Student: The target is a TNase-like domain-containing protein from Chloroflexota.

Target sequence: MTMRYALIVLLLSLLACHSGESRVLTSEPCQTTLCCTACRPVTVGKTIDGDTIDSNEGRIRLFGIDAPEIGEPCYGEAKTELRKLSGNRIRVEEGPRSTDNFQRLLYYAYTESGESIDEHLIAKGLAEAWRRDGQHKDHLISVQKLSLRSEKGCLWK

Starting minibinder: VPPFLKKDSPAWYRARRRLRRREAAERGEPDPDNPGFDPSIYSADDLYDDEFSAEEIDEFARSL

Computed backbone of the complex, before any changes:
């Protein structure tokens, strides 16, 4: 009687463990506060600098940030991180304007999993928040304030 | 803030960026560092933030 009970409990435990692995196959919830898992995907290629990347639609300028220019401190670090976050595909969200005076496409950018690239770069101290306008400006400013207080990022040293 | 900014530090370049934005806005000119900047909509005062005041950018400009 006790051996039958112990075997049944053990089998139920094993079945529960095997059936509980579906979370490994699903995408994680967005890790950044700013998130867009349903934003339109775009194929990207060459990273120009920390806020500019080429795509199959044209040259994209990340709307939410200002990254270091060539010759400024942290230029290489910001460019490398944008390339790492972008991979081959990003997701894009329109801001208040679609293009700039230099024929670049203006988008908030997200990883393929939907994590904000703009927020990531600011949080790492590799870009500053664009403060003038855009639907996410207040959030991105708050991310910068927190990042600046940490003094860990390249821009805050 | 500007009198003690270490030249060529990240903070020094952040101050320079604010000065360049102010100058572009005053001239009514586009700035490639500004996503779709339209000088007809923005004033120079819209370019300042919690890190640098207008007075601090004036001091920075004088230090150049």
């Amino acid at each position: 009687m006790t051996m039958r009970y112990a075997l049944i409990v053990l089998l139920l435990s094993l079945l529960a463990c095997h059936s509980g692995e579906s979370r490994v196959l699903t995408s994680e919830p967005c890790q950044t506060t700013l998130c867009c898992t349903a934003c339109r995907p775009v194929t990207v290629g060459k990273t120009i600098d920390g806020d500019t990347i080429d795509s199959n639609e044209g040259r994209i300028r990340l709307f939410g940030i200002d990254a270091p220019e060539i010759g400024e401190p942290c230029y290489g670090e910001a460019k490398t991180e944008l390339r790492k976050l972008s991979g081959n595909r990003i997701r894009v969200e329109e801001g208040p304007r679609s293009t700039d005076n230099f024929q670049r496409l203006l988008y908030y950018a997200y990883t393929e999993s939907g994590e904000s690239i703009d927020e990531h770069l600011i949080a790492k101290g590799l870009a500053e928040a664009w403060r003038r306008d855009g639907q996410h400006k207040d959030h991105l400013i708050s991310v910068q304030k927190l990042s600046l207080r940490s003094e860990k990022g390249c821009l805050w040293k | 803030v500007p009198p003690f900014l270490k030249k060529d530090s990240p903070a020094w370049y952040r101050a320079r960026r604010r000065l360049r934005r102010r100058e572009a806005a005053e001239r009514g000119e586009p700035d490639p560092d500004n996503p779709g900047f339209d000088p007809s909509i923005y004033s120079a005062d819209d370019l300042y933030d919690d890190e640098f005041s207008a007075e601090e950018i004036d001091e920075f400009a004088r230090s150049l």

All structures and binding changes here are computed predictions, not laboratory measurements.

What's the predicted binding outcome of Gly36→Val/Glu51→Arg in the binder?

Tutor: A large reduction. Gly36's backbone hydrogen-bonds to target Arg97, while Glu51 sits near the like-charged target Glu128. The candidate cannot be placed reliably, so neither loop mutation can be singled out. As with any losing candidate, its mutations are dropped and the parent sequence stays.

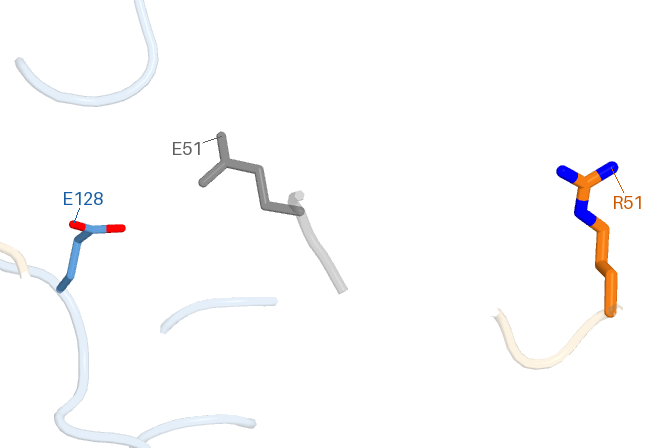
Glu51→Arg overlaid on the parent pose near target Glu128, with the old side chain gray, the new orange and target residues blue. In every panel, a dashed line is a polar contact in that particular model; the discussion ignores those that don't recur across predictions.

Student: Should Arg14→Leu/Arg18→Tyr be considered a downgrade from the parent sequence?

Tutor: Yes, a steep predicted downgrade. In the binder's first helix, Arg14 rests against target Glu128 and Trp156 and hydrogen-bonds to target Leu155's backbone, while Arg18 salt-bridges Glu128. No dependable complex emerges, perhaps because this acidic patch needs positive partners.

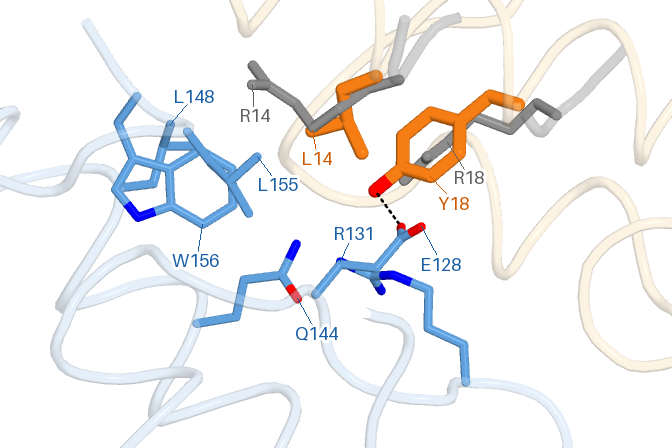
Arg14→Leu/Arg18→Tyr with target Glu128, Leu155 and Trp156.

Student: Evaluate Asp8→Thr/Arg17→Gln: better binder, worse, or equivalent?

Tutor: Predicted to be far worse. Loop residue Asp8 only grazes target Pro73, but helical Arg17 salt-bridges target Glu72 and Glu128. Losing that positive charge is the likelier cause, though the candidate's placement is uncertain.

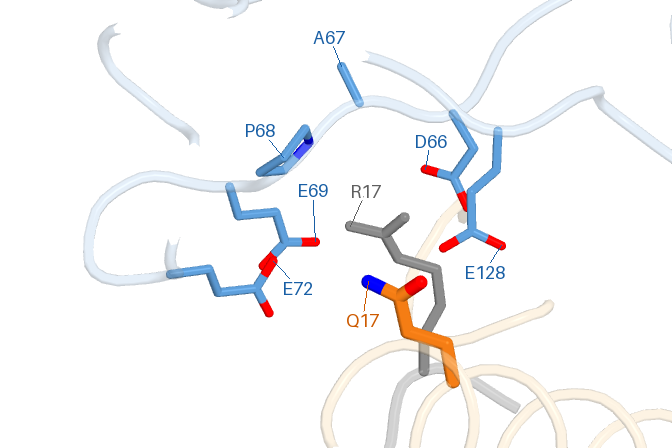
Arg17→Gln with target Glu69, Glu72 and Glu128.

Student: What's the outcome of Pro32→Tyr/Pro35→Val?

Tutor: A large drop in predicted binding. In the binder's loop, Pro32 lies against target Phe102, and Pro35 nestles among target Arg61, Phe63, Leu106 and Trp130. The candidate finds no convincing fit, possibly because the rigid prolines help shape this loop.

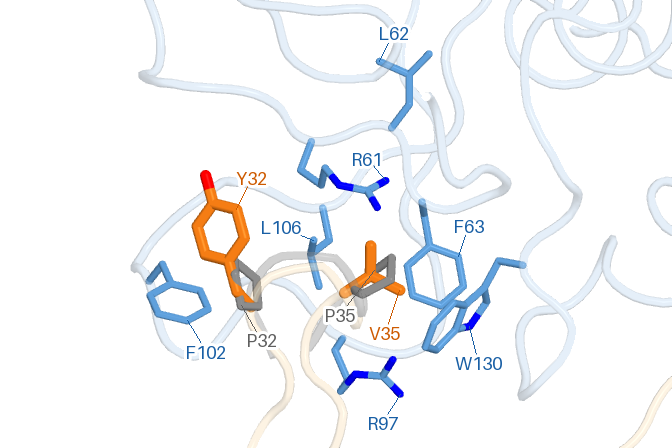
Pro32→Tyr/Pro35→Val with target Phe63, Phe102, Leu106 and Trp130.

Student: Is Pro10→Ala/Asp50→Glu a downgrade?

Tutor: No, a predicted upgrade, and it becomes the parent sequence. In the first helix, Ala10 keeps proline's contact with target Leu155 but loses target Pro73. In the loop, Asp50 salt-bridges target Lys145, whereas Glu50 leans on that lysine and pairs with target Arg131. Glutamate's longer reach may help, though either mutation could be responsible.

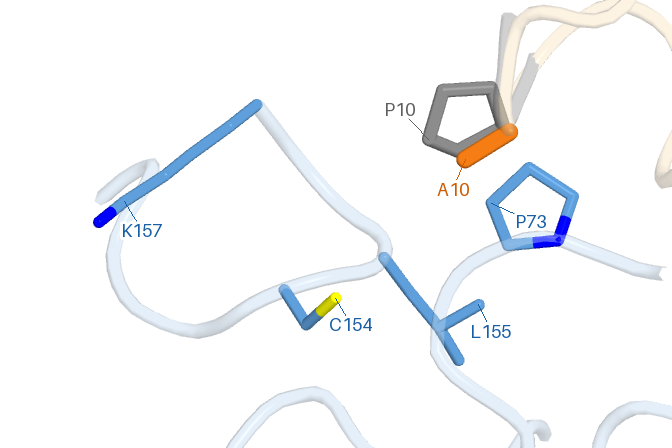
Pro10→Ala with target Pro73 and Leu155.

Student: Is Asn34→Leu/Pro35→Glu better, worse, or equivalent?

Tutor: A worse binder, by prediction. Leu34 keeps asparagine's contact with target Trp130 and adds target Arg61 and Phe63. Pro35 now lies against target Asn101 and Phe102; Glu35 stays there but loses the backbone hydrogen bond to Asn101. Loop geometry may matter more than added packing.

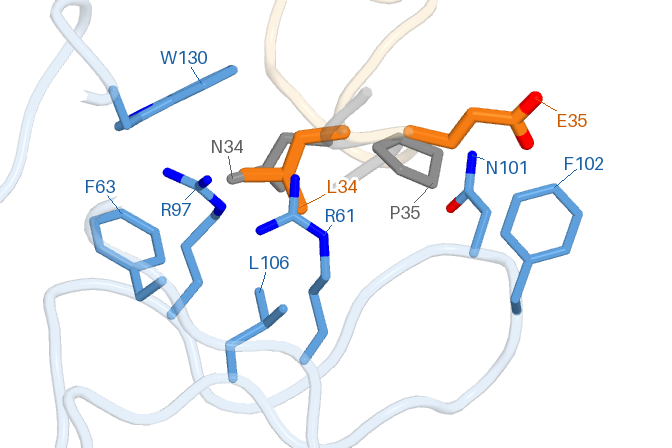
Asn34→Leu/Pro35→Glu with target Phe63, Asn101, Phe102 and Trp130.

Student: What does Asp46→Arg/Asp49→Met do to binding?

Tutor: A large reduction is predicted. Loop residues Asp46 and Asp49 respectively brush target Arg132 and rest on target Arg131. The candidate has no trustworthy pose, but removing two acids and adding a positive charge beside arginines is plausibly unfavorable.

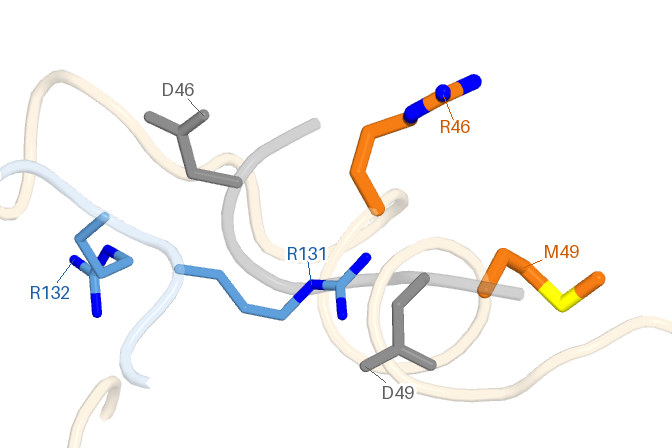
Asp46→Arg/Asp49→Met overlaid on the parent pose near target Arg131 and Arg132.

Student: Would Ile41→Leu/Glu56→Gln be a step down?

Tutor: No, a predicted step up, and both mutations carry forward. Neither loop position 41 nor second-helix position 56 consistently touches the target, before or after. Elsewhere, binder Arg16 gains a salt bridge to target Glu72, and binder Glu51 meets target Leu148. The mutated residues' own contacts don't explain the gain.

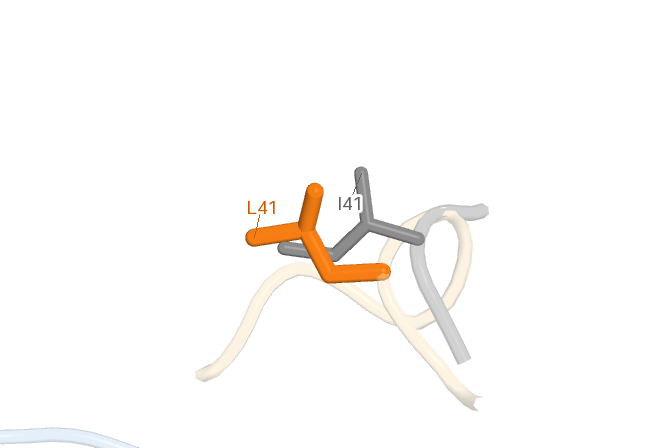
Ile41→Leu, with no target residue close enough to draw.

Student: Evaluate Arg21→Ala/Glu51→Arg: better, worse, or equivalent?

Tutor: A better predicted binder, and the new parent sequence. Helical Arg21 salt-bridges target Asp66 but crowds the positive target Arg132, which alanine merely skims. Where Glu51 faces a like charge in target Glu128, Arg51 forms a salt bridge. It also packs against target Leu148 and Trp156 and hydrogen-bonds to target Leu155's backbone.

The binder shifts: its Arg14 leaves target Trp156 for Asp66, and its Ala11 gains a backbone hydrogen bond with target Lys157. Both mutations may relieve repulsion. Arg51's earlier failure could reflect the accompanying Val36 or the different parent sequence.

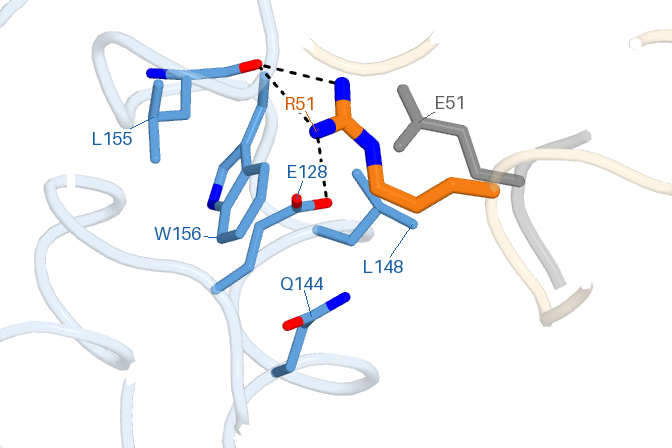
Glu51→Arg with target Glu128, Leu148, Leu155 and Trp156.

Student: What's the binding outcome of Gly36→Val/Phe37→Asp?

Tutor: A large computed reduction. Gly36's backbone now hydrogen-bonds to target Asn101, and Phe37 covers target Leu106 and Trp130. The candidate sits differently, with Val36 against Trp130 and Asp37 lacking a lasting partner, so two apparent loop anchors are lost together.

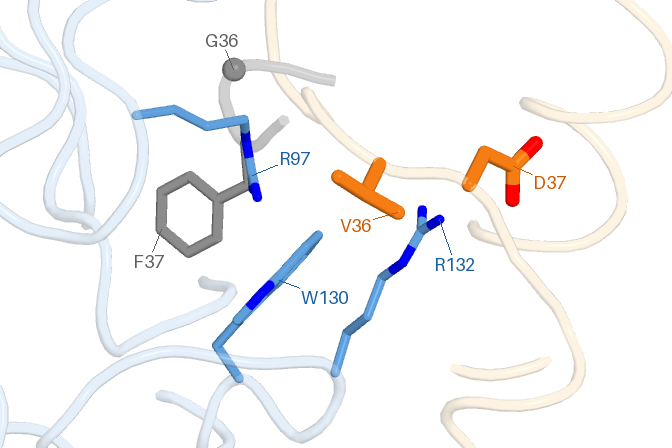
Gly36→Val/Phe37→Asp near target Arg97, Trp130 and Arg132, with the old binder overlaid on the new pose.

Student: Should Phe37→Asp/Ala54→Leu count as a downgrade?

Tutor: Yes, a predicted downgrade. Asp37 still touches target Trp130 and gains a salt bridge to target Arg132, but loses target Leu106. Position 54, in the second helix, has no stable contact either way. The charge pair seems a poor substitute for the aromatic ring.

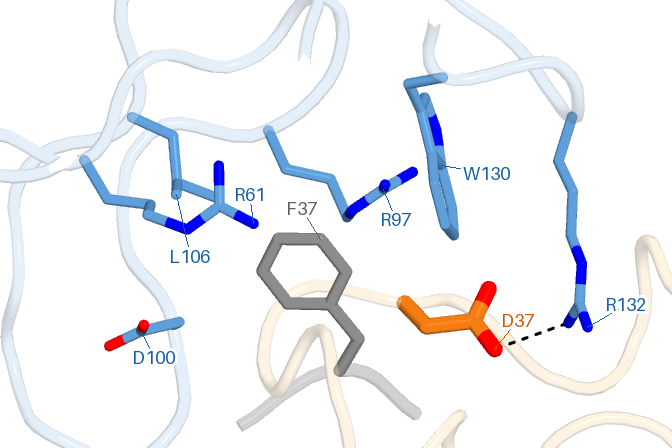
Phe37→Asp with target Leu106, Trp130 and Arg132.

Student: Is Ala15→Leu/Phe37→Asp better, worse, or equivalent?

Tutor: Far worse, as modelled. Asp37 again trades target Leu106 for Arg132. Helical position 15 has no regular target partner as either residue, so its contacts don't explain the steeper fall.

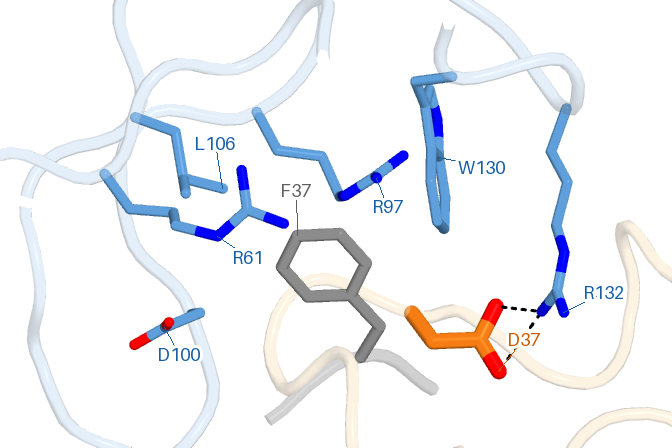
Phe37→Asp beside target Arg97, Leu106, Trp130 and Arg132.

Student: What comes of Phe37→Asp/Tyr48→Ala?

Tutor: A reduction in predicted binding. Asp37 retains only target Trp130, and loop position 48 makes no persistent contact before or after. Every Asp37 candidate loses, suggesting that this nonpolar patch prefers phenylalanine.

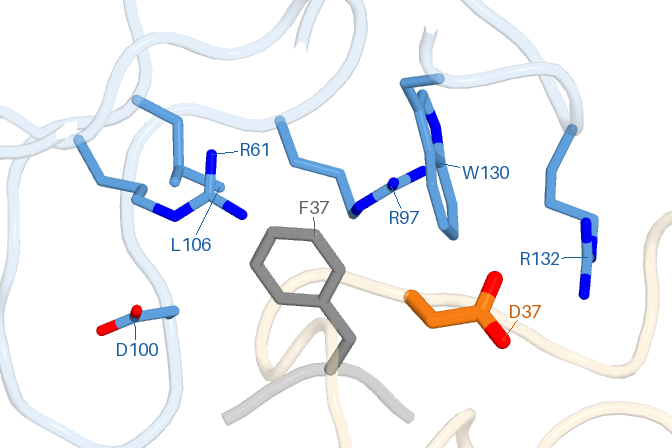
Phe37→Asp near target Asp100, Leu106 and Trp130.

Student: Is Gly36→Val/Ala44→Leu a downgrade?

Tutor: Yes, a severe one in the prediction, with no reliable placement. Ala44, in the loop, has no steady hold on the target, so suspicion falls on Gly36. Branched valine may resist the backbone shape that lets glycine bond to target Asn101.

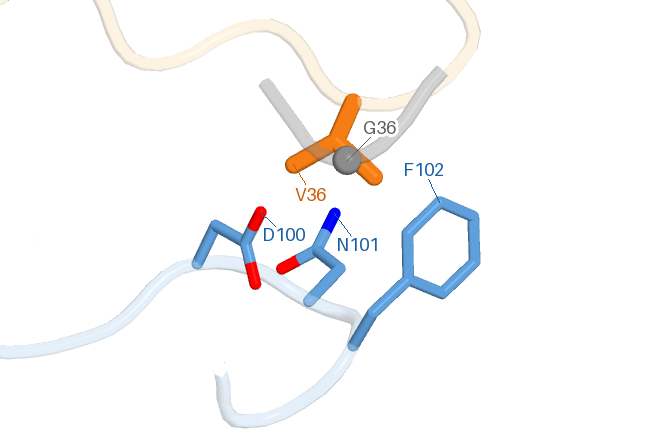
Gly36→Val overlaid on the parent pose near target Asp100, Asn101 and Phe102.

Student: Evaluate Ala15→Leu/Gly36→Val: better, worse, or equivalent?

Tutor: A much worse predicted binder. Leu15 adds no stable contact, and Val36 only skims target Arg97, Asp100 and Asn101, without glycine's hydrogen bonds. That fits a need for glycine, although Val36 never appears alone.

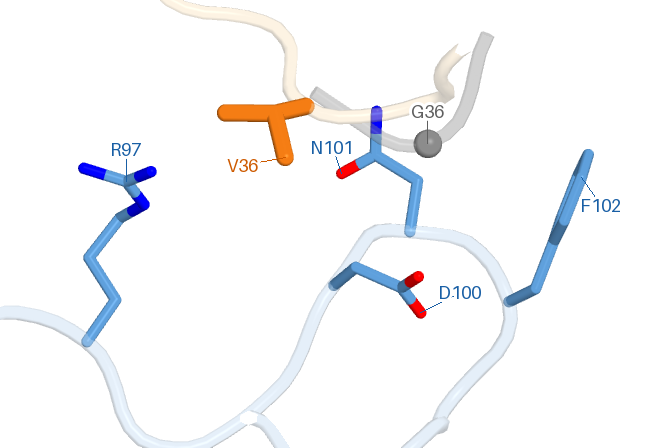
Gly36→Val with target Arg97, Asp100 and Asn101.

Student: What's the outcome of Gly36→Leu/Arg51→Glu?

Tutor: Binding is expected to fall sharply. Leu36 reaches target Arg61, Leu106 and Trp130 but gives up the bonds to Asn101. Glu51 replaces the salt bridge to target Glu128 with a like-charge encounter and loses target Leu155 and Trp156. Both mutations plausibly hurt.

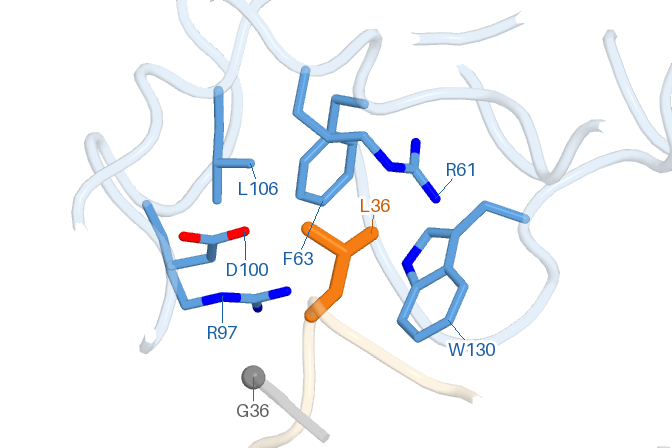
Gly36→Leu near target Arg61, Leu106 and Trp130, with the old binder overlaid on the new pose.

Student: Does Asp8→Arg/Asp33→Gln fall below the parent sequence?

Tutor: Yes, far below in predicted binding. Of these loop residues, Asp8 grazes target Pro73, and Asp33 lies near the like-charged target Glu72. Removing that repulsion looks helpful, so the contacts don't explain why the candidate finds no clear pose.

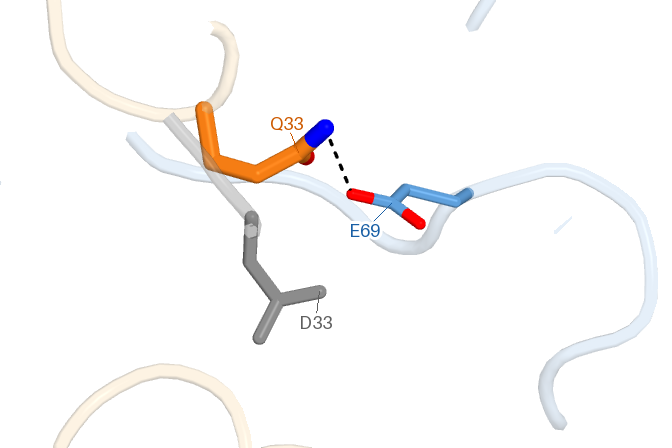
Asp33→Gln with target Glu69.

Student: Is Ser9→Gln/Phe37→Ile better, worse, or equivalent?

Tutor: Predicted to be far worse, with no credible complex. Loop residue Ser9 only brushes target Pro73 and Lys157, whereas Phe37 lies against target Leu106 and Trp130. Isoleucine is also hydrophobic, so the flat ring itself may matter, though Gln9 could contribute.

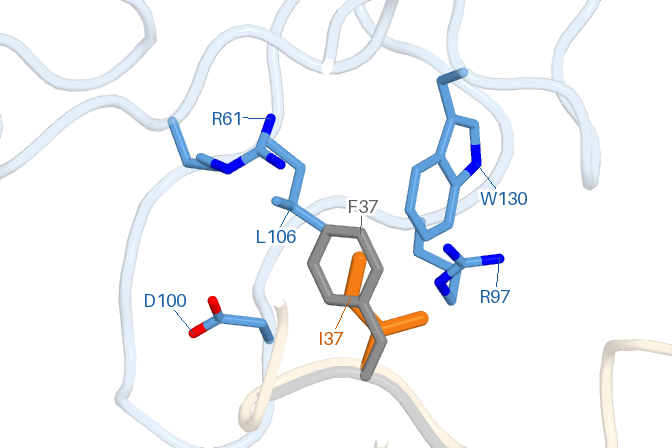
Phe37→Ile with target Leu106 and Trp130.

Student: What's the binding outcome of Asp49→Thr/Arg51→Ile?

Tutor: A large predicted reduction. Thr49 keeps aspartate's contact with target Arg131, without the charge. Ile51 still touches target Trp156 but loses Glu128, Leu148 and Leu155. Nonpolar contact alone apparently cannot replace arginine's reach and charge.

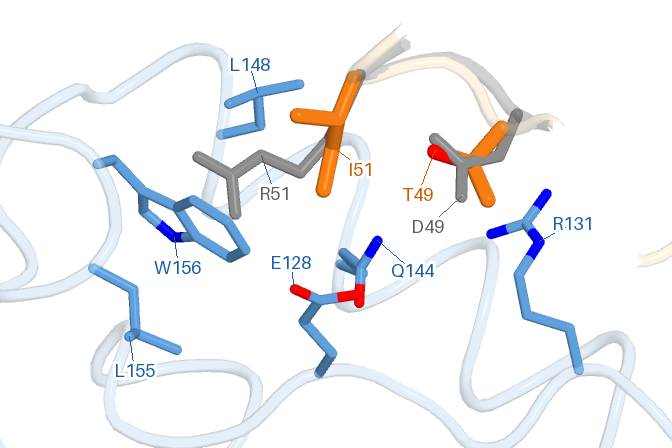
Asp49→Thr/Arg51→Ile with target Glu128, Arg131 and Trp156.

Student: Which design is best overall?

Tutor: The one carrying Pro10→Ala/Arg21→Ala/Ile41→Leu/Asp50→Glu/Glu51→Arg/Glu56→Gln. It is predicted to bind far better than the start, with a confidently modelled interface.

Final sequence: VPPFLKKDSAAWYRARRRLRAREAAERGEPDPDNPGFDPSLYSADDLYDERFSAEQIDEFARSL

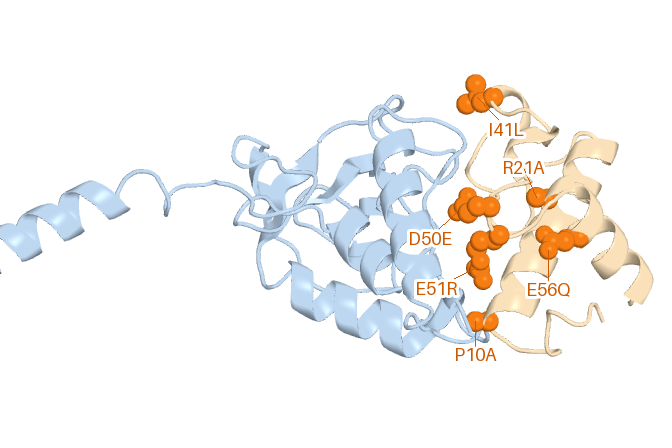
The final complex, with the target pale blue, the binder pale orange and side chains that differ from the start as orange spheres.

Student: What does this target want from a binder?

Tutor: The predictions favor arginines at binder positions 14, 17 and 18, facing the acidic patch of target Asp66, Glu69, Glu72 and Glu128. In the binder's loop, they favor Asn34 for hydrogen bonds, Pro35 against target Phe102, Gly36 bonding through its backbone to target Asn101, and aromatic Phe37 on target Leu106 and Trp130. Further along, binder acids at 46, 49 and 50 appear to suit target Arg131 and Arg132, while binder Arg51 both pairs with target Glu128 and packs against target Leu148 and Trp156.

They disfavor bulk at 36, loss of the ring at 37, removal of the arginines facing Glu128, and positive charge beside target Arg132. Because the mutations come in pairs, each single-position preference remains an inference.